Engineer: The surface this minibinder covers is made of helices and neighbouring loops on a carrier domain-containing protein from Bacillales.

The target is: MREKLLELVLKTIDEFNIAYQQKLPLEKGEETPLYGKDGVVDSLGLVSLIVMIEQAIEDEWEVSLILADERALSQKTSPFLNVSLLVNYINSLMDEEIPVWTDRSL

The starting binder is: SYREEVETFKKNLIELLKKRLARRNVRDEDEVDSVIKNSVKAIAKKYVDDEEDEDEAEFKVYAIFAEDPDVMLEFLAALDKLAAKVVAARAAAQ

Folding the sequences together gives this model.
Amino acid sequence: MREKLLELVLKTIDEFNIAYQQKLPLEKGEETPLYGKDGVVDSLGLVSLIVMIEQAIEDEWEVSLILADERALSQKTSPFLNVSLLVNYINSLMDEEIPVWTDRSL
Amino acid sequence: SYREEVETFKKNLIELLKKRLARRNVRDEDEVDSVIKNSVKAIAKKYVDDEEDEDEAEFKVYAIFAEDPDVMLEFLAALDKLAAKVVAARAAAQ
Repeated sequence: MREKLLELVLKTIDEFNIAYQQKLPLEKGEETPLYGKDGVVDSLGLVSLIVMIEQAIEDEWEVSLILADERALSQKTSPFLNVSLLVNYINSLMDEEIPVWTDRSL
Repeated sequence: SYREEVETFKKNLIELLKKRLARRNVRDEDEVDSVIKNSVKAIAKKYVDDEEDEDEAEFKVYAIFAEDPDVMLEFLAALDKLAAKVVAARAAAQ
């Protein structure tokens, strides 16, 4: 299921690039920077992308995740720095919400 | 001008917030306005010093959001938490 989640996130970033005329470097795959010193997005861009990903997850798996909650904010390393960290964080949230998320039985 | 840039940022952000709240079953215009304003006030109390004018404090919060995504993410968490309380209160009243 992590692979499907990664695909959904990268697809959403592609849509974000088109909609907001951004150039997040999708060729880097999981290493694509989102926010931070080397990141392309500003504050509005980051929040817009978070909202788009939450919507995409809800559309695909009917789960209403909150990505920017107190748990995310308490992390020593922000899950919003790149795609890999974000997908890992979302995967942990989905594992809590859907009993068989990691078993690939879905 | 700088002030015009912040007002444009605020306008764009509010549109995103309305969509986010609608997905969380906060669609009533007065409830949406209240959740946003109260969440902004909470951030102002933490990050804006020595500002007694509520409209100016609000402006300063949006200016901070434009420059510091970590503060904006904190605001988003506060917004979602308040939205959940509004929905819970509505359900209890029904």

How are its variants judged?

Analyst: Each is compared with the reference, the best design so far. All structures and effects come from computation, not from experimental measurement.

Engineer: What does L16Q do?

Analyst: L16, in the binder's first helix, lies against target L44 and S48. Predicted binding is about unchanged, so the start remains the reference. Glutamine still touches S48 and trades L44 for a hydrogen bond to target Y20, perhaps an even exchange.

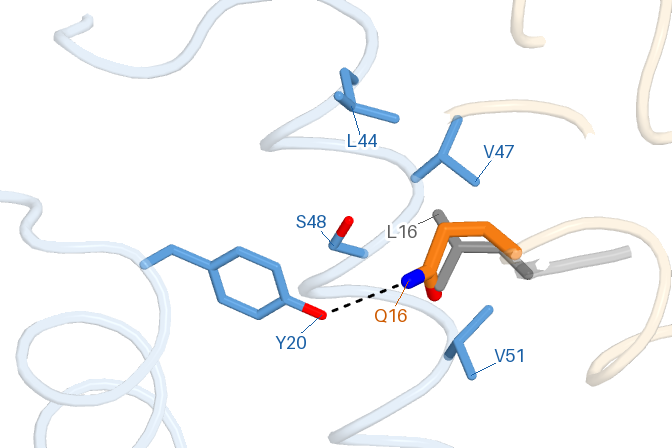
L16Q near target Y20, L44, V47, S48 and V51, with the old side chain gray, the new one orange and target residues blue. Dashes in these pictures mark polar contacts in a single prediction; the text counts only contacts that most of the models share.

Engineer: And F9W, on the same helix?

Analyst: Binder F9 also rests on target L44. The variant is predicted to bind worse and is dropped. It has no reliable bound arrangement, so crowding by the larger ring is only a guess.

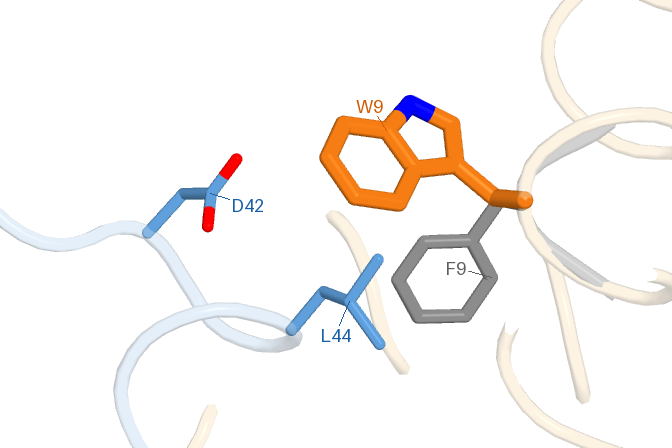
F9W laid onto the reference pose, near target D42 and L44.

Engineer: How about F9Y/M72I?

Analyst: F9 meets target L44, while M72, in the binder's fourth helix, meets target S43 and V47. Predicted binding is weaker, and neither substitution is kept. The binder's placement is uncertain, and the added hydroxyl's effect cannot be separated from that of the branched isoleucine.

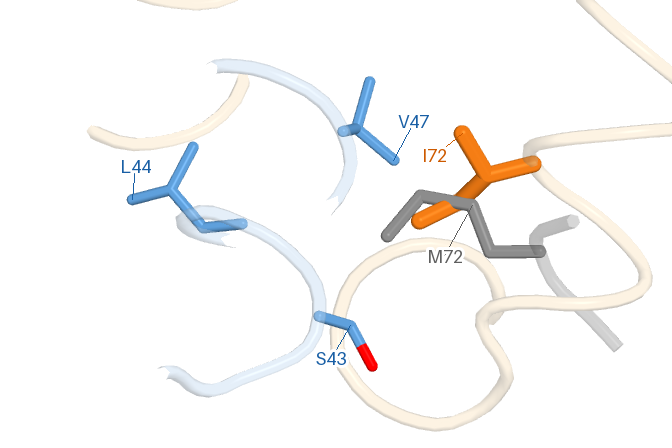
M72I beside target S43, L44 and V47.

Engineer: What happens with E67Q?

Analyst: E67, in the binder's third helix, only grazes target S43. The predicted effect is neutral, and the reference stands. Glutamine is just as peripheral, so the charge probably matters little here.

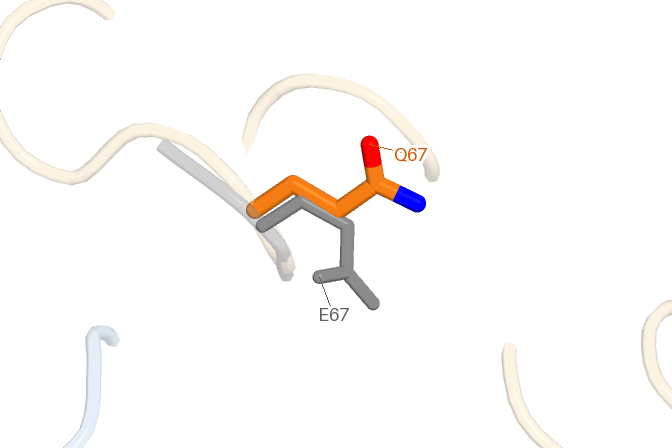
E67Q, with no target residue close enough to draw.

Engineer: And D80T?

Analyst: D80, in the binder's fourth helix, touches target I66. The predicted gain is large, making this the new reference. Threonine keeps that contact. Elsewhere, binder L13 reaches target V47, binder R23 reaches target E54, and binder R24 trades its salt bridge with E54 for contact with I66. Binder P69 leaves target S43. A neutral, methyl-bearing side chain may sit more easily beside isoleucine than a carboxylate does, though the surrounding shifts could also contribute.

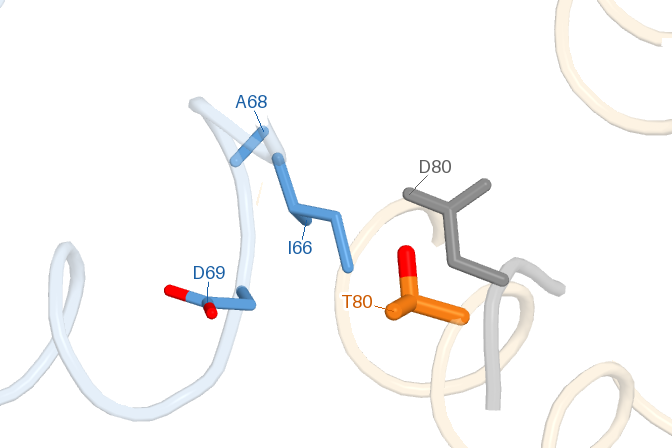
D80T among target I66, A68 and D69.

Engineer: What about reversing a charge with K11E?

Analyst: K11, in the binder's first helix, has no lasting contact with the target. Predicted binding stays about level, so lysine remains. Glutamate finds no partner either, which likely explains the indifference.

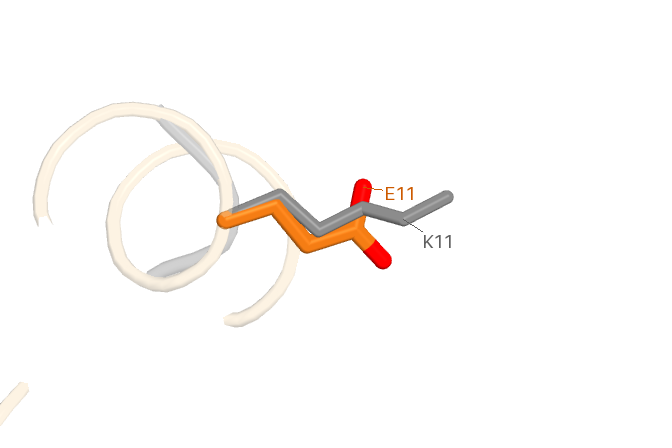
K11E, with no target residue within drawing distance.

Engineer: How does L16Y/R23S fare?

Analyst: Binder L16 now covers target L44, V47 and S48. R23, further along that helix, forms salt bridges with target E54 and E58 and a hydrogen bond to the E54 backbone. Predicted binding is sharply reduced, and the pair is discarded. Tyrosine touches target V47 and V51 but leaves L44 and S48, while serine holds nothing steadily. Binder L13 and T80 also lose target V47 and I66, respectively. Disturbed packing and lost charge pairing are both plausible causes, but neither is isolated.

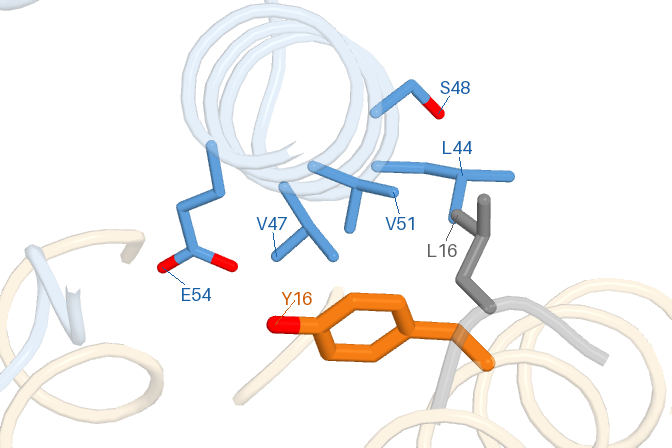
L16Y with target L44, V47, S48, V51 and E54.

Engineer: What comes of F65H?

Analyst: F65, in the binder's third helix, hydrogen bonds to target S43 through its backbone. The predicted effect is negative, so the reference holds. Histidine preserves that bond, leaving the loss unexplained by contacts. Possibly the binder's own packing prefers a nonpolar side chain here.

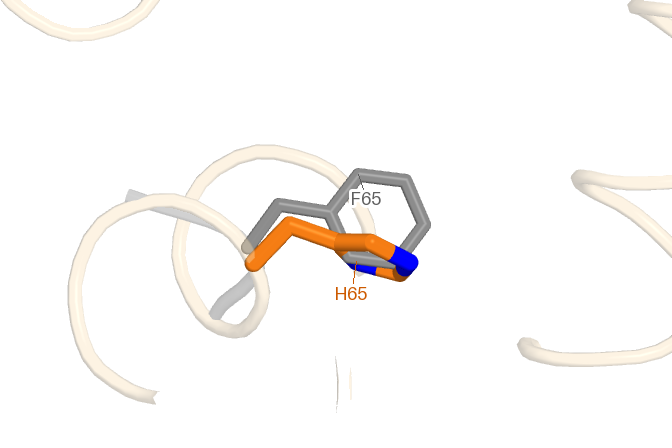
F65H, with no target residue near enough to show.

Engineer: And R20Y/F65L?

Analyst: R20, in the binder's first helix, lies against target V51 and forms a salt bridge with target E54, while F65 has its backbone bond to S43. Predicted binding is stronger, and both substitutions enter the reference. Binder Y20 keeps V51 and hydrogen bonds to the backbone of target A68, and binder L65 retains the S43 bond. Binder R24 regains its bridge to E54, binder L73 meets target Y35, and binder T80 bonds to the A68 backbone. A ring may suit this largely nonpolar patch while R24 handles the charge, but neither substitution can take sole credit.

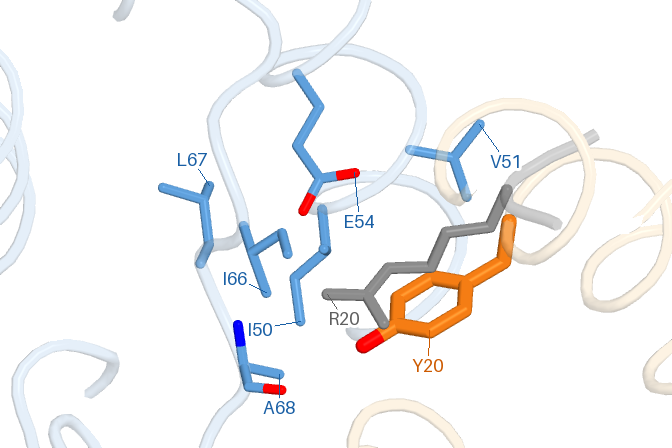
R20Y amid target I50, V51, E54, I66, L67 and A68.

Engineer: What does P69N change?

Analyst: P69, in the binder's fourth helix, leans on target Y35. The variant is predicted to bind about equally well, so proline stays. Asparagine keeps Y35, adds target S43 and L46, and hydrogen bonds to the backbones of target V41 and S43. Binder R23 gains a bond to target Q55, while binder L13 loses target V47. The new bonds may merely repay the cost of taking polar groups out of water.

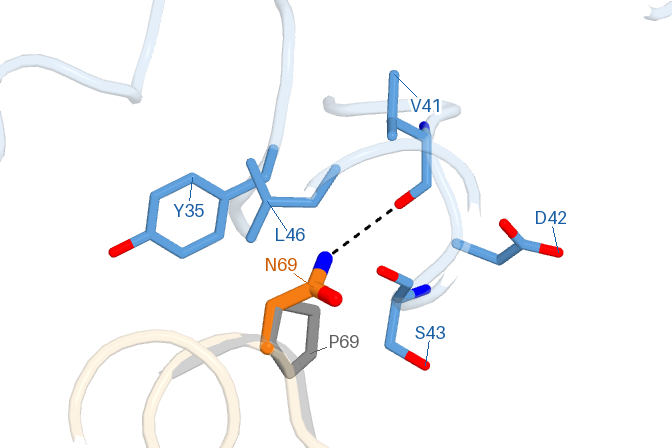
P69N near target Y35, V41, D42, S43 and L46.

Engineer: How about R23Q?

Analyst: Binder R23 pairs with target E54 and E58 and bonds to the E54 backbone. Predicted binding is essentially unchanged, and the reference keeps arginine. Glutamine hydrogen bonds to target Q55 instead. Binder R24 swaps target I66 for a bond to the backbone of target L65, and binder T80 loses its bond to target A68. Those salt bridges therefore look replaceable, which casts some suspicion on tyrosine in L16Y/R23S, although serine is shorter than glutamine.

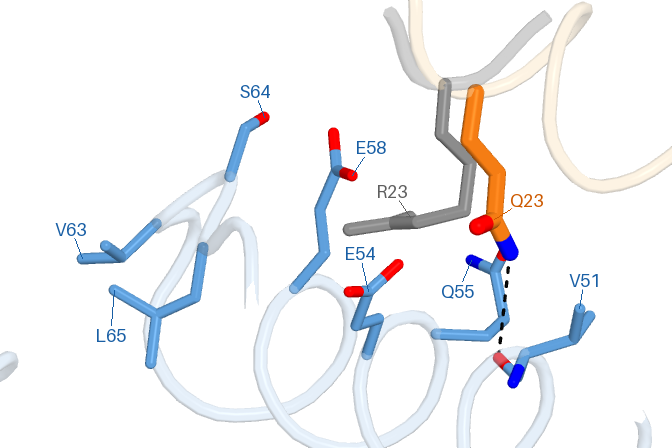
R23Q with target V51, E54, Q55, E58, V63, S64 and L65.

Engineer: And P69T/T80D?

Analyst: Binder P69 touches target Y35, and binder T80 touches target I66 and bonds to the A68 backbone. There is no clear predicted gain or loss, so neither is adopted. T69 contacts target Y35 and S43, while D80 gives up threonine's contacts and sits near the like-charged target D69. Given the large effect of D80T earlier, the contacts do not explain this. T69 may compensate, or position 80 may matter less after R20Y/F65L.

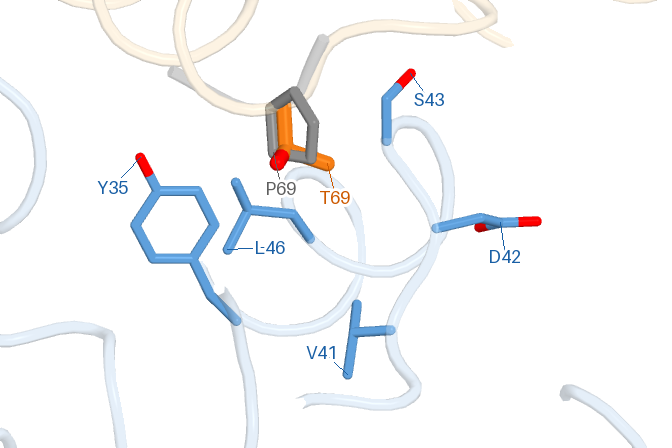
P69T beside target Y35, V41, D42, S43 and L46.

Engineer: What happens with Y20F in the binder?

Analyst: The tyrosine rests on target V51 and hydrogen bonds to the backbone of target A68. Predicted binding is improved, and this becomes the reference. Phenylalanine lacks that bond but nestles against both V51 and A68. Binder T80 shifts from target I66 to D69, and binder R23 loses its bond to the target E54 backbone. The hydroxyl probably costs more to bury than its bond returns.

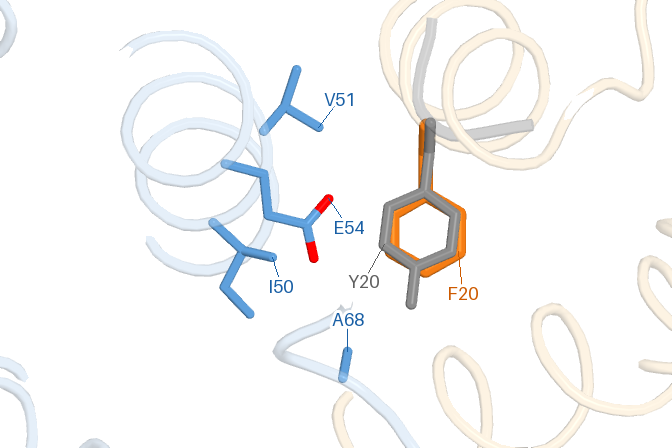
Y20F among target I50, V51, E54 and A68.

Engineer: What about D70W?

Analyst: D70, in the binder's fourth helix, hydrogen bonds to target Y35. The result is a predicted loss, so aspartate stays. Tryptophan touches target L73 instead, and the binder's own L73 also parts from Y35. Binder F20 gains target I50 and binder R23 gains hydrogen bonds, but these apparently fail to offset the loosened hold on Y35.

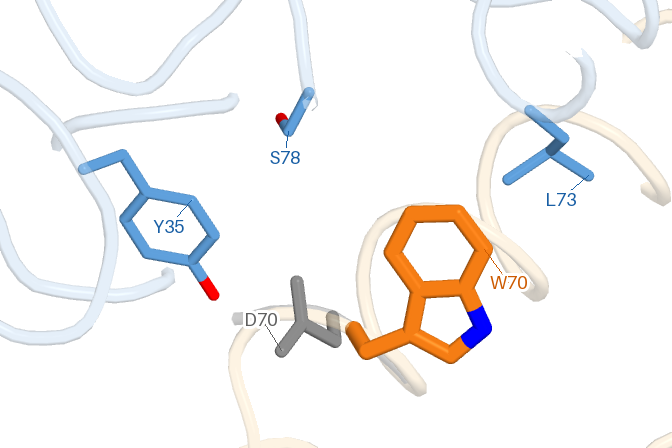
D70W near target Y35, L73 and S78.

Engineer: And L17F?

Analyst: L17, in the binder's first helix, just brushes target V47. Predicted binding hardly moves, and leucine is retained. Phenylalanine makes no persistent contact, suggesting that its extra bulk misses the target.

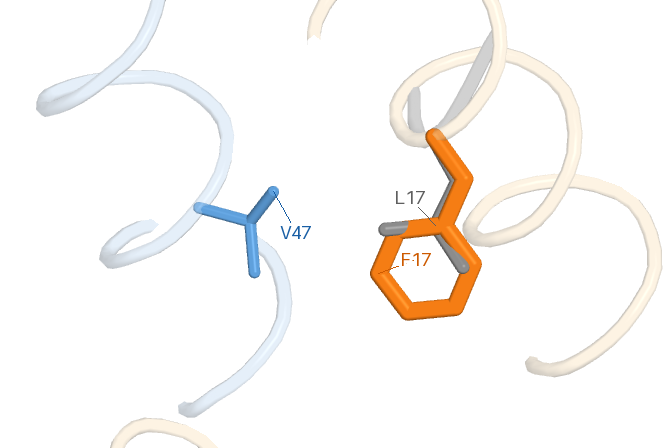
L17F with target V47.

Engineer: How does K11E behave in the current reference?

Analyst: Binder K11 still has no steady partner on the target. The predicted effect is again neutral, and the reference is unaltered. Glutamate also stays unengaged, consistent with a position outside the interface.

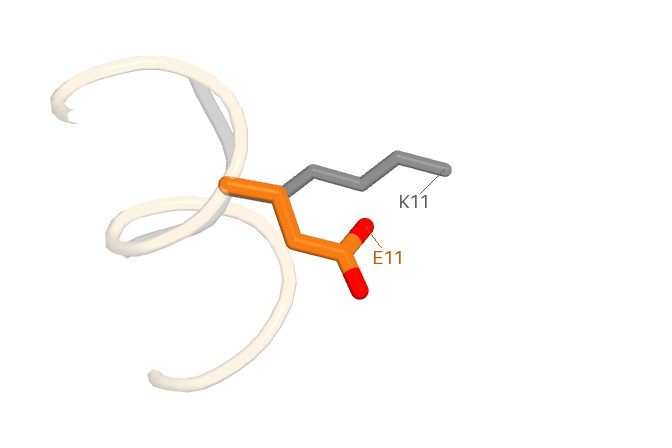
K11E, with no target residue close enough to appear.

Engineer: Which design is best overall?

Analyst: The one carrying R20F/F65L/D80T relative to the start. It is predicted to bind far better, with a confidently modelled interface.

Its sequence is: SYREEVETFKKNLIELLKKFLARRNVRDEDEVDSVIKNSVKAIAKKYVDDEEDEDEAEFKVYAILAEDPDVMLEFLAALTKLAAKVVAARAAAQ

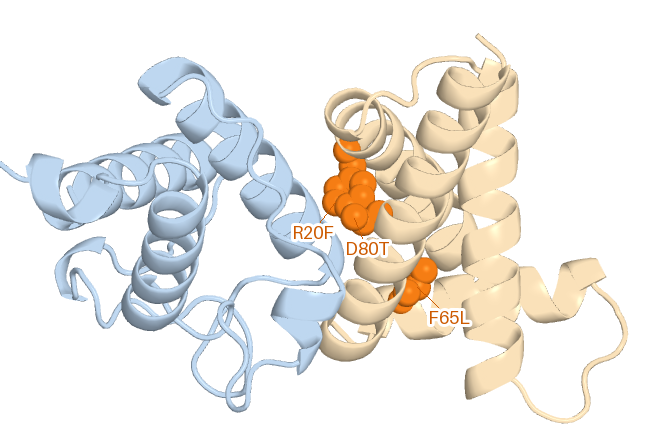
The whole final complex, with the target pale blue, the binder pale orange and side chains that differ from the start as orange spheres.

Engineer: So what does this target want from a binder?

Analyst: The predictions favor nonpolar coverage by the binder's first and fourth helices. Binder F9, L13 and L16 gather around target L44, and binder M72, L73 and L76 cover target L46, V47, A68 and F80. At binder position 20, phenylalanine is preferred to tyrosine against target V51 and A68. Small, neutral threonine suits binder position 80, though its advantage may depend on context. Binder position 65 bonds through its backbone and seems best kept nonpolar.

Polar contacts complete the interface. Binder D70 bonds to target Y35, binder R23 and R24 meet the acidic patch of target E54 and E58, and binder K81 pairs with target E70. Glutamine serves about as well at position 23, and extra hydrogen bonds from binder position 69 bring no predicted benefit. The predictions argue against tryptophan at binder positions 9 and 70, histidine at 65, and the combinations F9Y/M72I and, especially, L16Y/R23S.